Client: The target is a 2Fe-2S ferredoxin from Cytophagales, or possibly one domain of it, with this sequence: MPKITIKNLNNQEVDLYDPNKSVLQHLGEAYIDWMQACGGKGRCTTCAMVVHNGTQYLNVLTAAEEKFKNLGRLNSNQRLACQCVASGDIVISTPEKYQLPHVNYSDN

My starting design is an 87-residue minibinder: GLERIRRRFRRRFRREIRRASERERRRVRREFENLLYERVREIMERRIREEARRNGEDMSEEELENLVDEETEDYYVLMIKYVQAPQ

The predicted pose of the binder on its target:
């Protein structure tokens, strides 16, 4: 079963059990708090994740992601968790800008 | 203004999260985050559309919506960190 490893949450692992659900949906169902100001609708960049490994397992950029990249609001090492489905293991982190104040992030 | 709104939201958030059971806290946070986002967006949209009108700018609805969404996101990120700070 593919999994998400979240580096800056102490390498916590989340199972990618449903190939039809987004990365953001998997995080939410695993009780991982993740910023999503627009509610995961692809209308904001707050659900961004830094992808350290496994980019080849993610779908191609969506129209929403292309728009934000063209606007300079999505970095080349970032994807929107609400726009991504993963078919293999990925390693991600929560960008510092979008870290929540009640969550204890790690430095790894 | 935004200063009064962020103080009011912080007080409301602290009251509601304190009253919530541990099991309910994630739902309370999510609902609160949605309310805060919509309130910030309402204010930003009003300000941005009025400024564009005042300056005689000829922006499409899509351009206005993108600007509103961008400004809303920027303010929301700052406000959520203030409102949800543990102390």
């Amino acid at each position: 079963m593919p999994k998400i490893t979240i580096k800056n949450l102490n390498n916590q692992e989340v199972d990618l059990y449903d190939p039809n659900k987004s990365v953001l949906q998997h995080l939410g169902e695993a009780y991982i708090d993740w910023m999503q100001a627009c509610g995961g609708k692809g209308r904001c960049t707050t659900c961004a994740m830094v992808v350290h490994n496994g980019t080849q397992y993610l779908n191609v950029l969506t129209a929403a992601e292309e728009k934000f990249k063209n606007l300079g609001r999505l970095n080349s090492n970032q994807r929107l968790a609400c726009q991504c489905v993963a078919s293999g293991d990925i390693v991600i982190s929560t960008p510092e800008k979008y870290q929540l104040p009640h969550v204890n992030y790690s430095d790894n | 203004g935004l200063e009064r709104i962020r103080r009011r939201f912080r007080r409301r958030f602290r009251r509601e999260i304190r009253r919530a059971s541990e099991r309910e806290r994630r739902r309370v946070r999510r609902e609160f985050e949605n309310l805060l986002y919509e309130r910030v967006r309402e204010i930003m949209e009003r300000r941005i559309r009025e400024e564009a009108r005042r300056n005689g700018e000829d922006m499409s609805e899509e351009e206005l919506e993108n600007l509103v969404d961008e400004e809303t996101e920027d303010y929301y990120v700052l406000m959520i960190k203030y409102v949800q700070a543990p102390q």

Where does it sit?

Consultant: Its second and third helices lie against a site made mostly of loops, spanning target Tyr31 to Thr46, Lys67 to Arg73, and Glu96 to His102. Every structure and binding effect here comes from computation, not experiment. Each design is compared with the best so far, the incumbent.

Client: Binder Arg29 hydrogen-bonds to target His102, binder Glu73 to target Thr45 and Tyr98, and binder Glu73 and Asp74 both form salt bridges with target Arg73. Will the target be bound less tightly after R29K, E73K and D74A?

Consultant: Yes, far less tightly, by prediction. No reliable pose emerges, so the new contacts are unknown. Replacing acids with lysine and alanine beside a target arginine is plausibly costly.

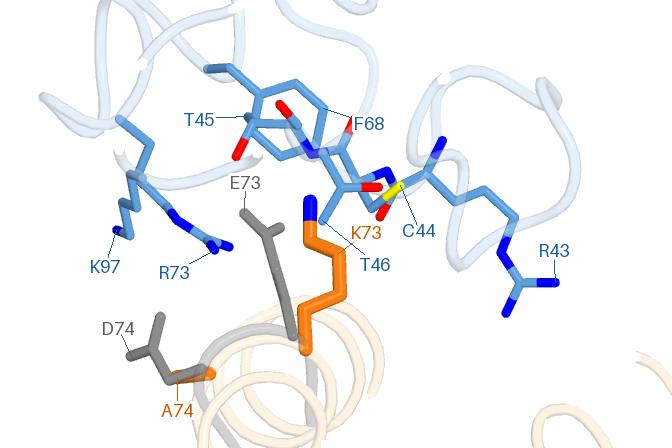
E73K and D74A laid onto the earlier pose near target Thr45 and Arg73, with old side chains gray, new ones orange and target residues blue. In every panel, a dashed line is a polar contact in that particular model; only those that persist from model to model count as bonds in the text.

Client: Binder Arg26 touches target Tyr31 and pairs with target Asp33, while binder Lys81 hydrogen-bonds to target Lys97's backbone. Do R26E and K81N hurt binding?

Consultant: Yes, they are predicted to hurt. Binder Glu26 puts negative charge beside target Asp33, and the shorter binder Asn81 loses the backbone bond. Either could be responsible.

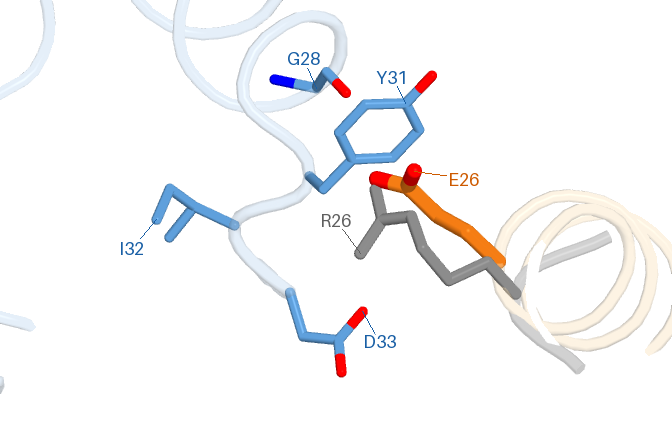
R26E beside target Tyr31 and Asp33.

Client: Binder Tyr37 rests against target Ala37 and Cys38. Could Y37N give a tighter hold?

Consultant: Yes, a tighter predicted hold. The asparagine still touches target Ala37 and now hydrogen-bonds to its backbone, which may outweigh the lost Cys38 contact. This becomes the incumbent.

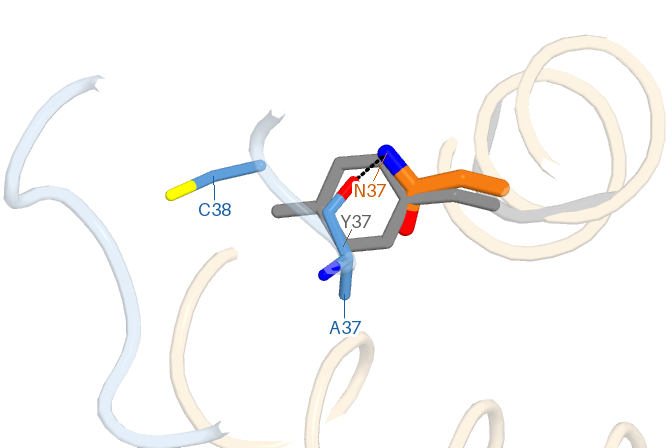
Y37N beside target Ala37 and Cys38.

Client: Binder Asn34 has no steady target contact. How does binding shift, if at all, with N34I?

Consultant: It shifts sharply downward in the prediction. The isoleucine meets target Gly39, while contacts with target Cys44, Arg73 and Pro101 drop away elsewhere. Perhaps the branched side chain nudges the binder out of position.

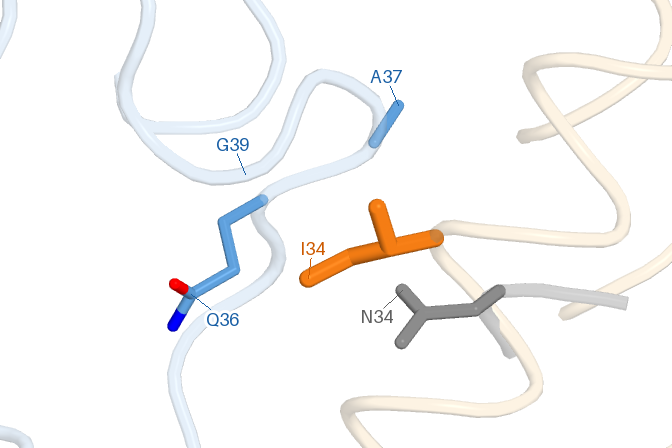
N34I near target Gln36, Ala37 and Gly39.

Client: Next are E73D, D74E and A85S. Binder Glu73 bonds to target Thr45 and Tyr98, binder Asp74 pairs with target Arg73, and binder Ala85 grazes target Pro101. Stronger or weaker?

Consultant: Much weaker, as modelled. Binder Asp73 keeps the bond to target Thr45's backbone but loses those to the Thr45 and Tyr98 side chains, suggesting that reach matters as well as charge. Binder Glu74 also loses its salt bridge, and binder Ser85 changes little.

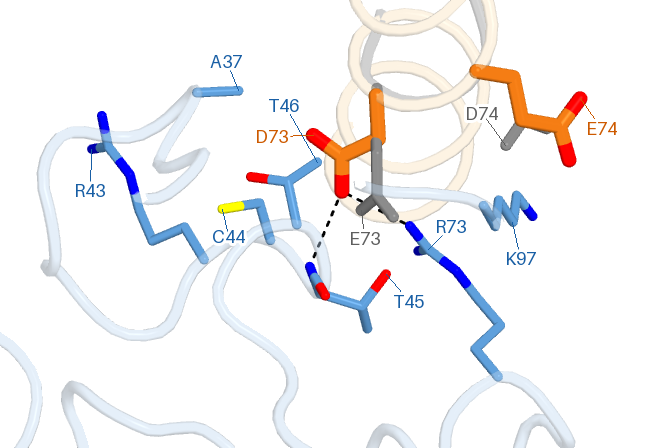
E73D and D74E near target Thr45, Thr46 and Arg73.

Client: Binder Arg29 bonds to target His102, and binder Tyr76 lies against target Met35 and Ala37. Will the target be bound less tightly after R29Y and Y76M?

Consultant: Yes, less tightly, the prediction says. Binder Tyr29 touches target His102 without a hydrogen bond, and binder Met76 loses target Met35. Both losses may count.

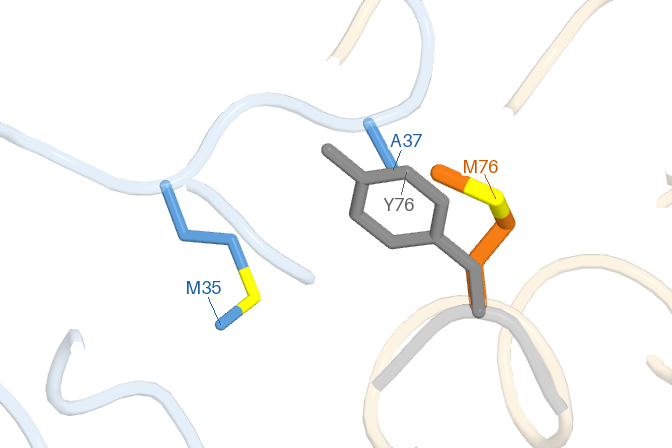
Y76M beside target Met35 and Ala37.

Client: Binder Asp69 only brushes target Arg43, while binder Glu73 bonds to target Thr45, Tyr98 and Arg73. Do D69Y and E73Q hurt binding?

Consultant: Yes, predicted binding suffers badly, with no dependable pose. Glutamine has glutamate's length without its charge, so that charge may matter, though the bulky tyrosine could also be responsible.

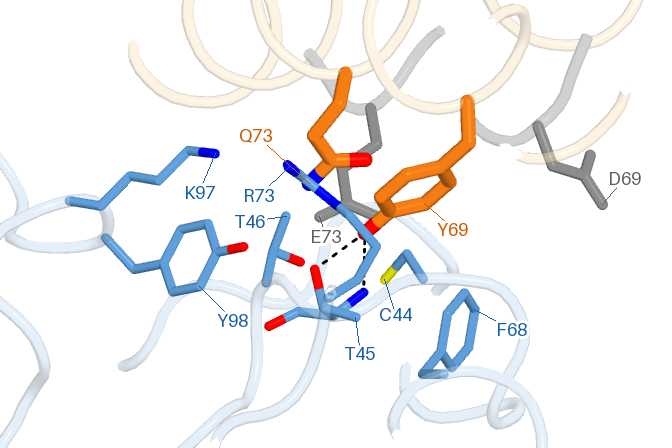
E73Q and D69Y near target Thr45, Phe68, Arg73 and Tyr98.

Client: Binder Asn66 bonds to target Lys67, binder Glu70 pairs with target Arg73, and binder Lys81 bonds to the backbone of target Glu96 and Lys97. Could N66M, E70D and K81R tighten the hold?

Consultant: No, the computed hold is far looser. Binder Met66 trades its hydrogen bond for contact with target Leu71, while the other substitutes keep their bonds. The contacts hardly explain so large a drop.

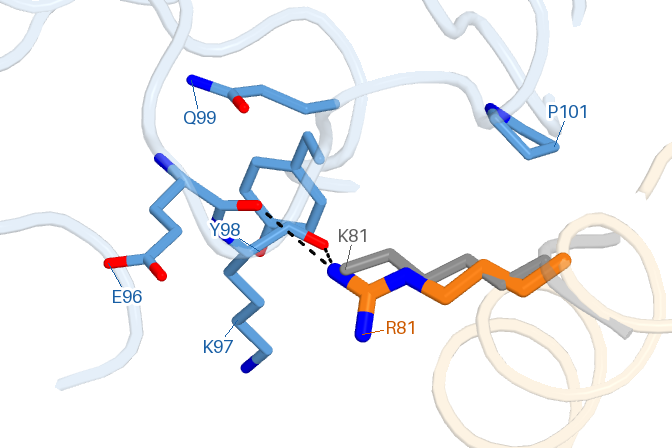
K81R beside target Glu96 and Lys97.

Client: Binder Arg26 touches target Tyr31 and pairs with target Asp33, and binder Asn37 bonds to target Ala37's backbone. How does binding shift with R26H and N37W?

Consultant: It shifts upward in the model. Binder His26 stays against target Tyr31 and hydrogen-bonds to target Asp33. Binder Trp37 covers target Ala37, Cys38 and Cys44, and binder Glu33 gains contacts with target Met35 and Gln36. Broader packing may help, but neither mutation can take sole credit. Both enter the incumbent.

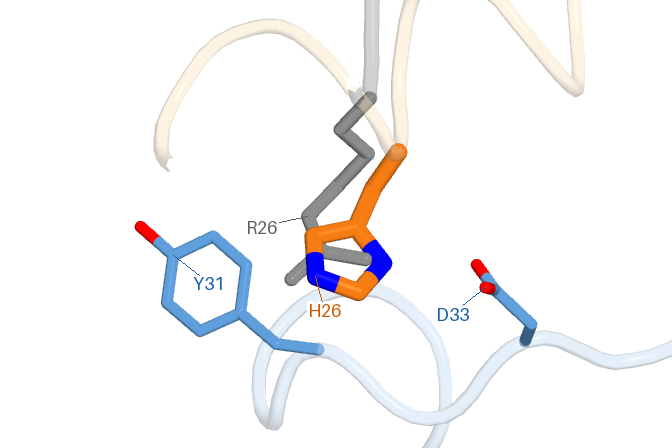
R26H beside target Tyr31 and Asp33.

Client: Binder Gln84 skims target Leu100, Pro101 and His102. Is Q84K stronger or weaker?

Consultant: Weaker, by prediction. The lysine pairs with target Asp33 and touches target His102, but binder His26 and Arg29 lose their hydrogen bonds to those same residues. It seems to compete for partners already taken.

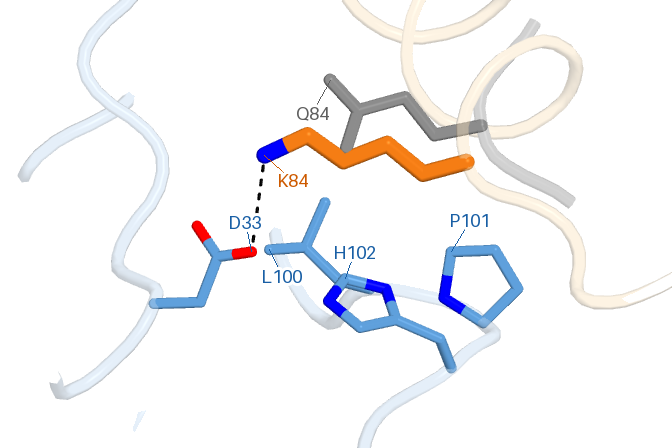
Q84K near target Asp33, Pro101 and His102.

Client: Neither binder Arg27 nor binder Leu35 steadily touches the target. Will it be bound less tightly after R27M and L35A?

Consultant: Yes, looser binding is predicted. Neither replacement makes steady contact, yet binder Glu33 loses its bond to target Ala37's backbone. The effect may be indirect, through the binder's own packing.

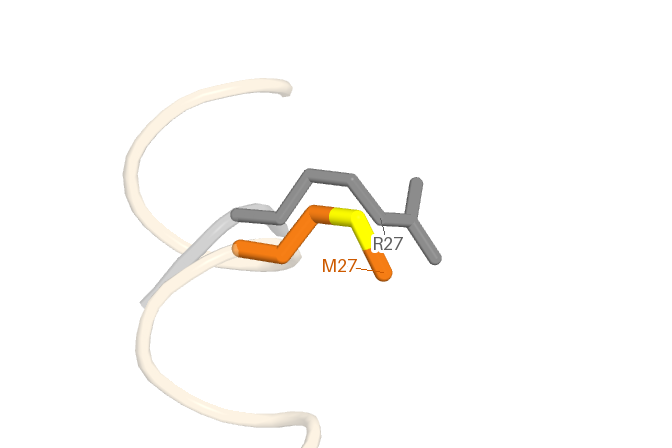
R27M, with no target residue close enough to draw.

Client: Binder Arg30 touches target Gln36, binder Glu70 lies against target Arg73, and binder Leu78 has no steady partner. Do R30L, E70L and L78E hurt binding?

Consultant: No, they are predicted to help. Binder Leu30 keeps the Gln36 contact, binder Glu78 stays clear, and binder Leu70 nestles against target Phe68, Leu71 and Arg73. Covering that greasy patch is a plausible reason, though it isn't isolated. The incumbent takes all three.

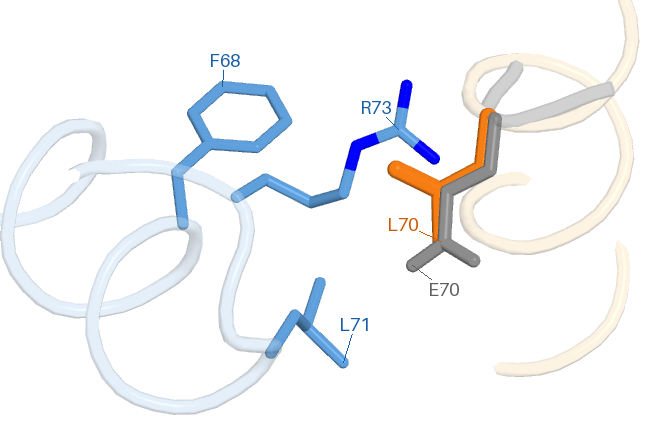
E70L beside target Phe68, Leu71 and Arg73.

Client: Binder Glu33 touches target Met35 and bonds to the backbone of target Gln36 and Ala37. Binder Glu65 has no steady contact. Could E33D and E65Q give a tighter hold?

Consultant: No, a looser one is expected. Binder Asp33 only grazes target Ala37, apparently too short for those backbone bonds. Binder Gln65 still has no partner.

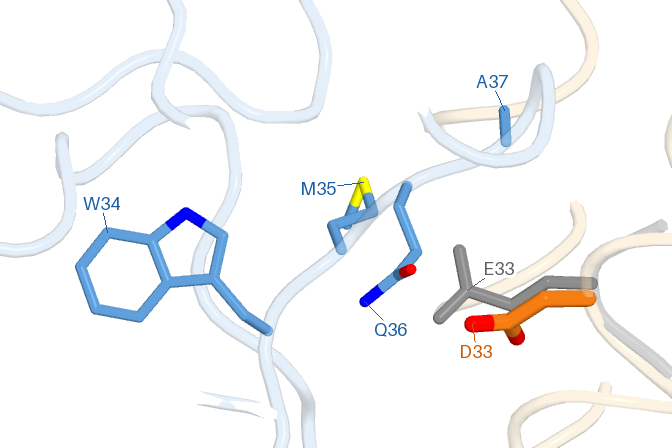
E33D near target Met35, Gln36 and Ala37.

Client: With that same glutamate bonded to the target loop, how does binding shift with E33Q?

Consultant: It doesn't shift appreciably in the prediction. Glutamine keeps the contact with target Met35 and the bond to Gln36, though not to Ala37. Length seems more important than charge here. The incumbent keeps glutamate.

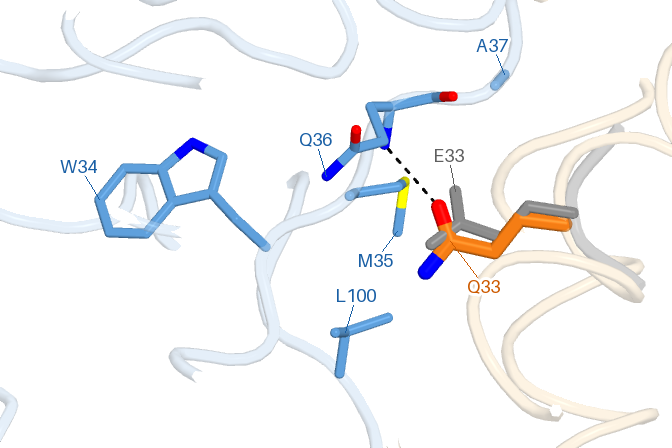
E33Q near target Met35, Gln36 and Ala37.

Client: Now take E33D, Q84L and A85V. Binder Glu33 holds the target backbone, binder Gln84 skims target Leu100 to His102, and binder Ala85 touches target Pro101. Stronger or weaker?

Consultant: Far weaker, as computed. The aspartate again loses the backbone bonds. Binder Leu84 and Val85 both touch target Pro101, but binder Pro86 no longer does, so crowding may add to the cost.

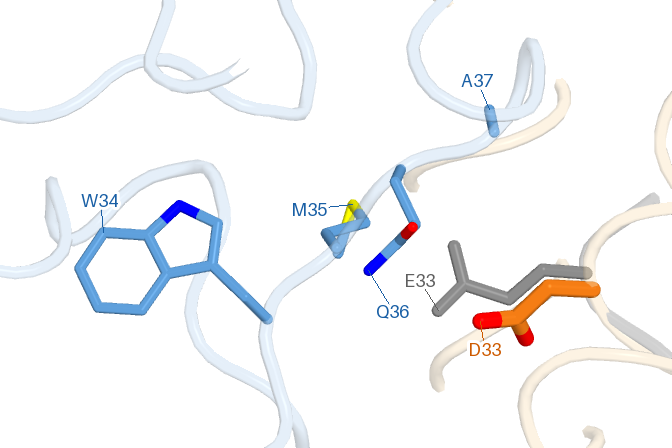
E33D beside target Trp34 through Ala37.

Client: Binder Asp69 now forms a salt bridge with target Arg43. Will the target be bound less tightly after D69R?

Consultant: No, about equally tightly in the model, so the incumbent stays. The bridge goes and the arginine sits near positive target Lys67, but binder Arg41 is no longer close to target Arg43. These changes may offset each other, or the bridge may be worth little.

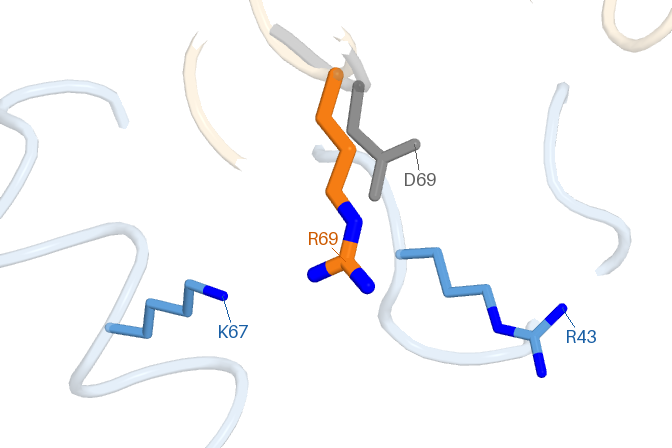
D69R near target Arg43 and Lys67.

Client: Binder Trp37 covers target Ala37, Cys38 and Cys44, and binder Asp74 pairs with target Arg73. Do W37Y and D74E hurt binding?

Consultant: No, predicted binding is essentially unchanged, and neither is kept. The tyrosine loses target Cys44, while the glutamate pairs with both target Arg73 and Lys97. A loss and a gain may cancel, or both may be minor.

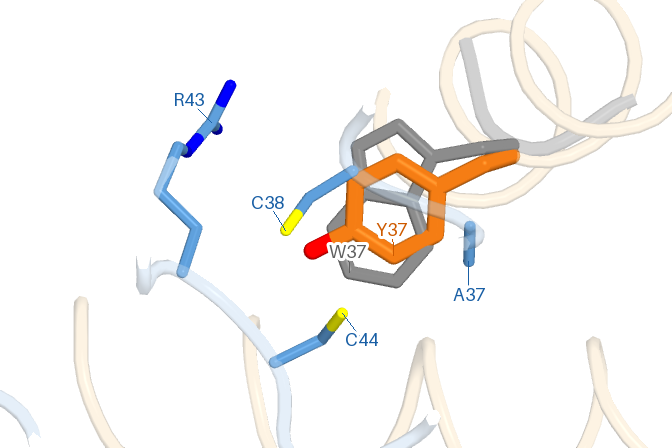
W37Y near target Ala37, Cys38 and Cys44.

Client: Could D74R, replacing that same partner of target Arg73, give a tighter hold?

Consultant: No, the modelled hold stays similar. The arginine makes no steady target contact, which suggests this salt bridge is dispensable. The incumbent is unchanged.

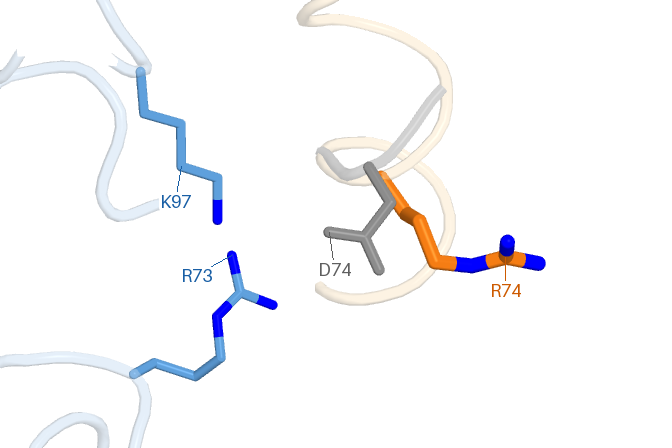
D74R near target Arg73 and Lys97.

Client: Binder Glu73 bonds to target Thr45 and Tyr98, and binder Val77 rests on target Tyr98. How does binding shift with E73R and V77S?

Consultant: It shifts steeply downward, by prediction. The new arginine still bonds to both residues, but loses target Thr45's backbone and brings positive charge near target Arg73 and Lys97. Repulsion is a likely cause, though the serine also offers target Tyr98 less nonpolar surface.

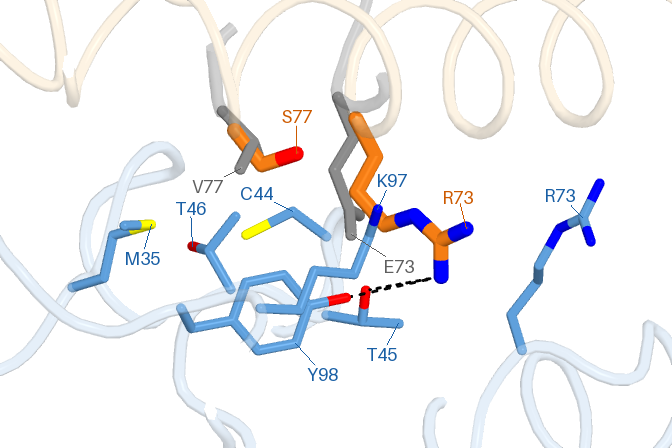
E73R and V77S near target Thr45, Arg73, Lys97 and Tyr98.

Client: Which design is best overall?

Consultant: The incumbent carrying R26H, R30L, Y37W, E70L and L78E, predicted to bind far better than the start, with a confidently modelled interface: GLERIRRRFRRRFRREIRRASERERHRVRLEFENLLWERVREIMERRIREEARRNGEDMSEEELENLVDLETEDYYVEMIKYVQAPQ

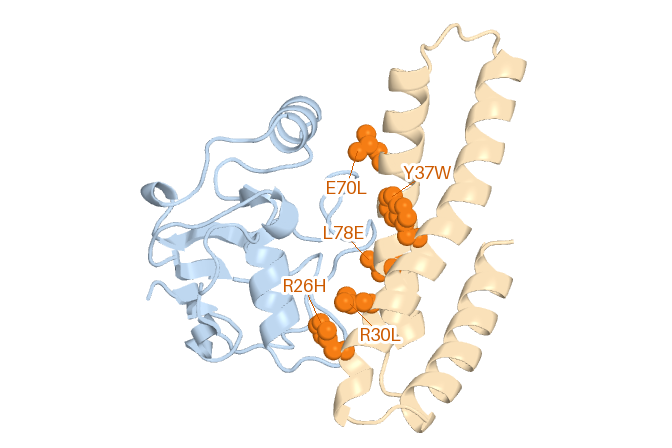
The final complex, with the target pale blue, the binder pale orange and side chains that differ from the start as orange spheres.

Client: So what does this target want from a binder?

Consultant: The predictions favor glutamate at binder position 73, reaching target Thr45 and Tyr98. Every design replacing it fares far worse, although each carries other mutations too. They also favor glutamate or glutamine at binder 33 for the backbone around target Gln36, and hydrogen-bond donors at binder 26, 29 and 81 for target Asp33, His102 and the Lys97 backbone.

For packing, the best design uses leucine at binder 70 against target Phe68 and Leu71, and Tyr76, Val77 and Ile80 over target Met35 and Tyr98. Its tryptophan at 37 covers target Ala37 and the nearby cysteines, but isn't established as superior to asparagine or tyrosine. Binder positions 69 and 74 each tolerate charge reversal.

The predictions argue against shortening binder 33 or 73, positive charge at 73, an acid at 26, isoleucine at 34, and a lysine at 84 that competes for partners already engaged.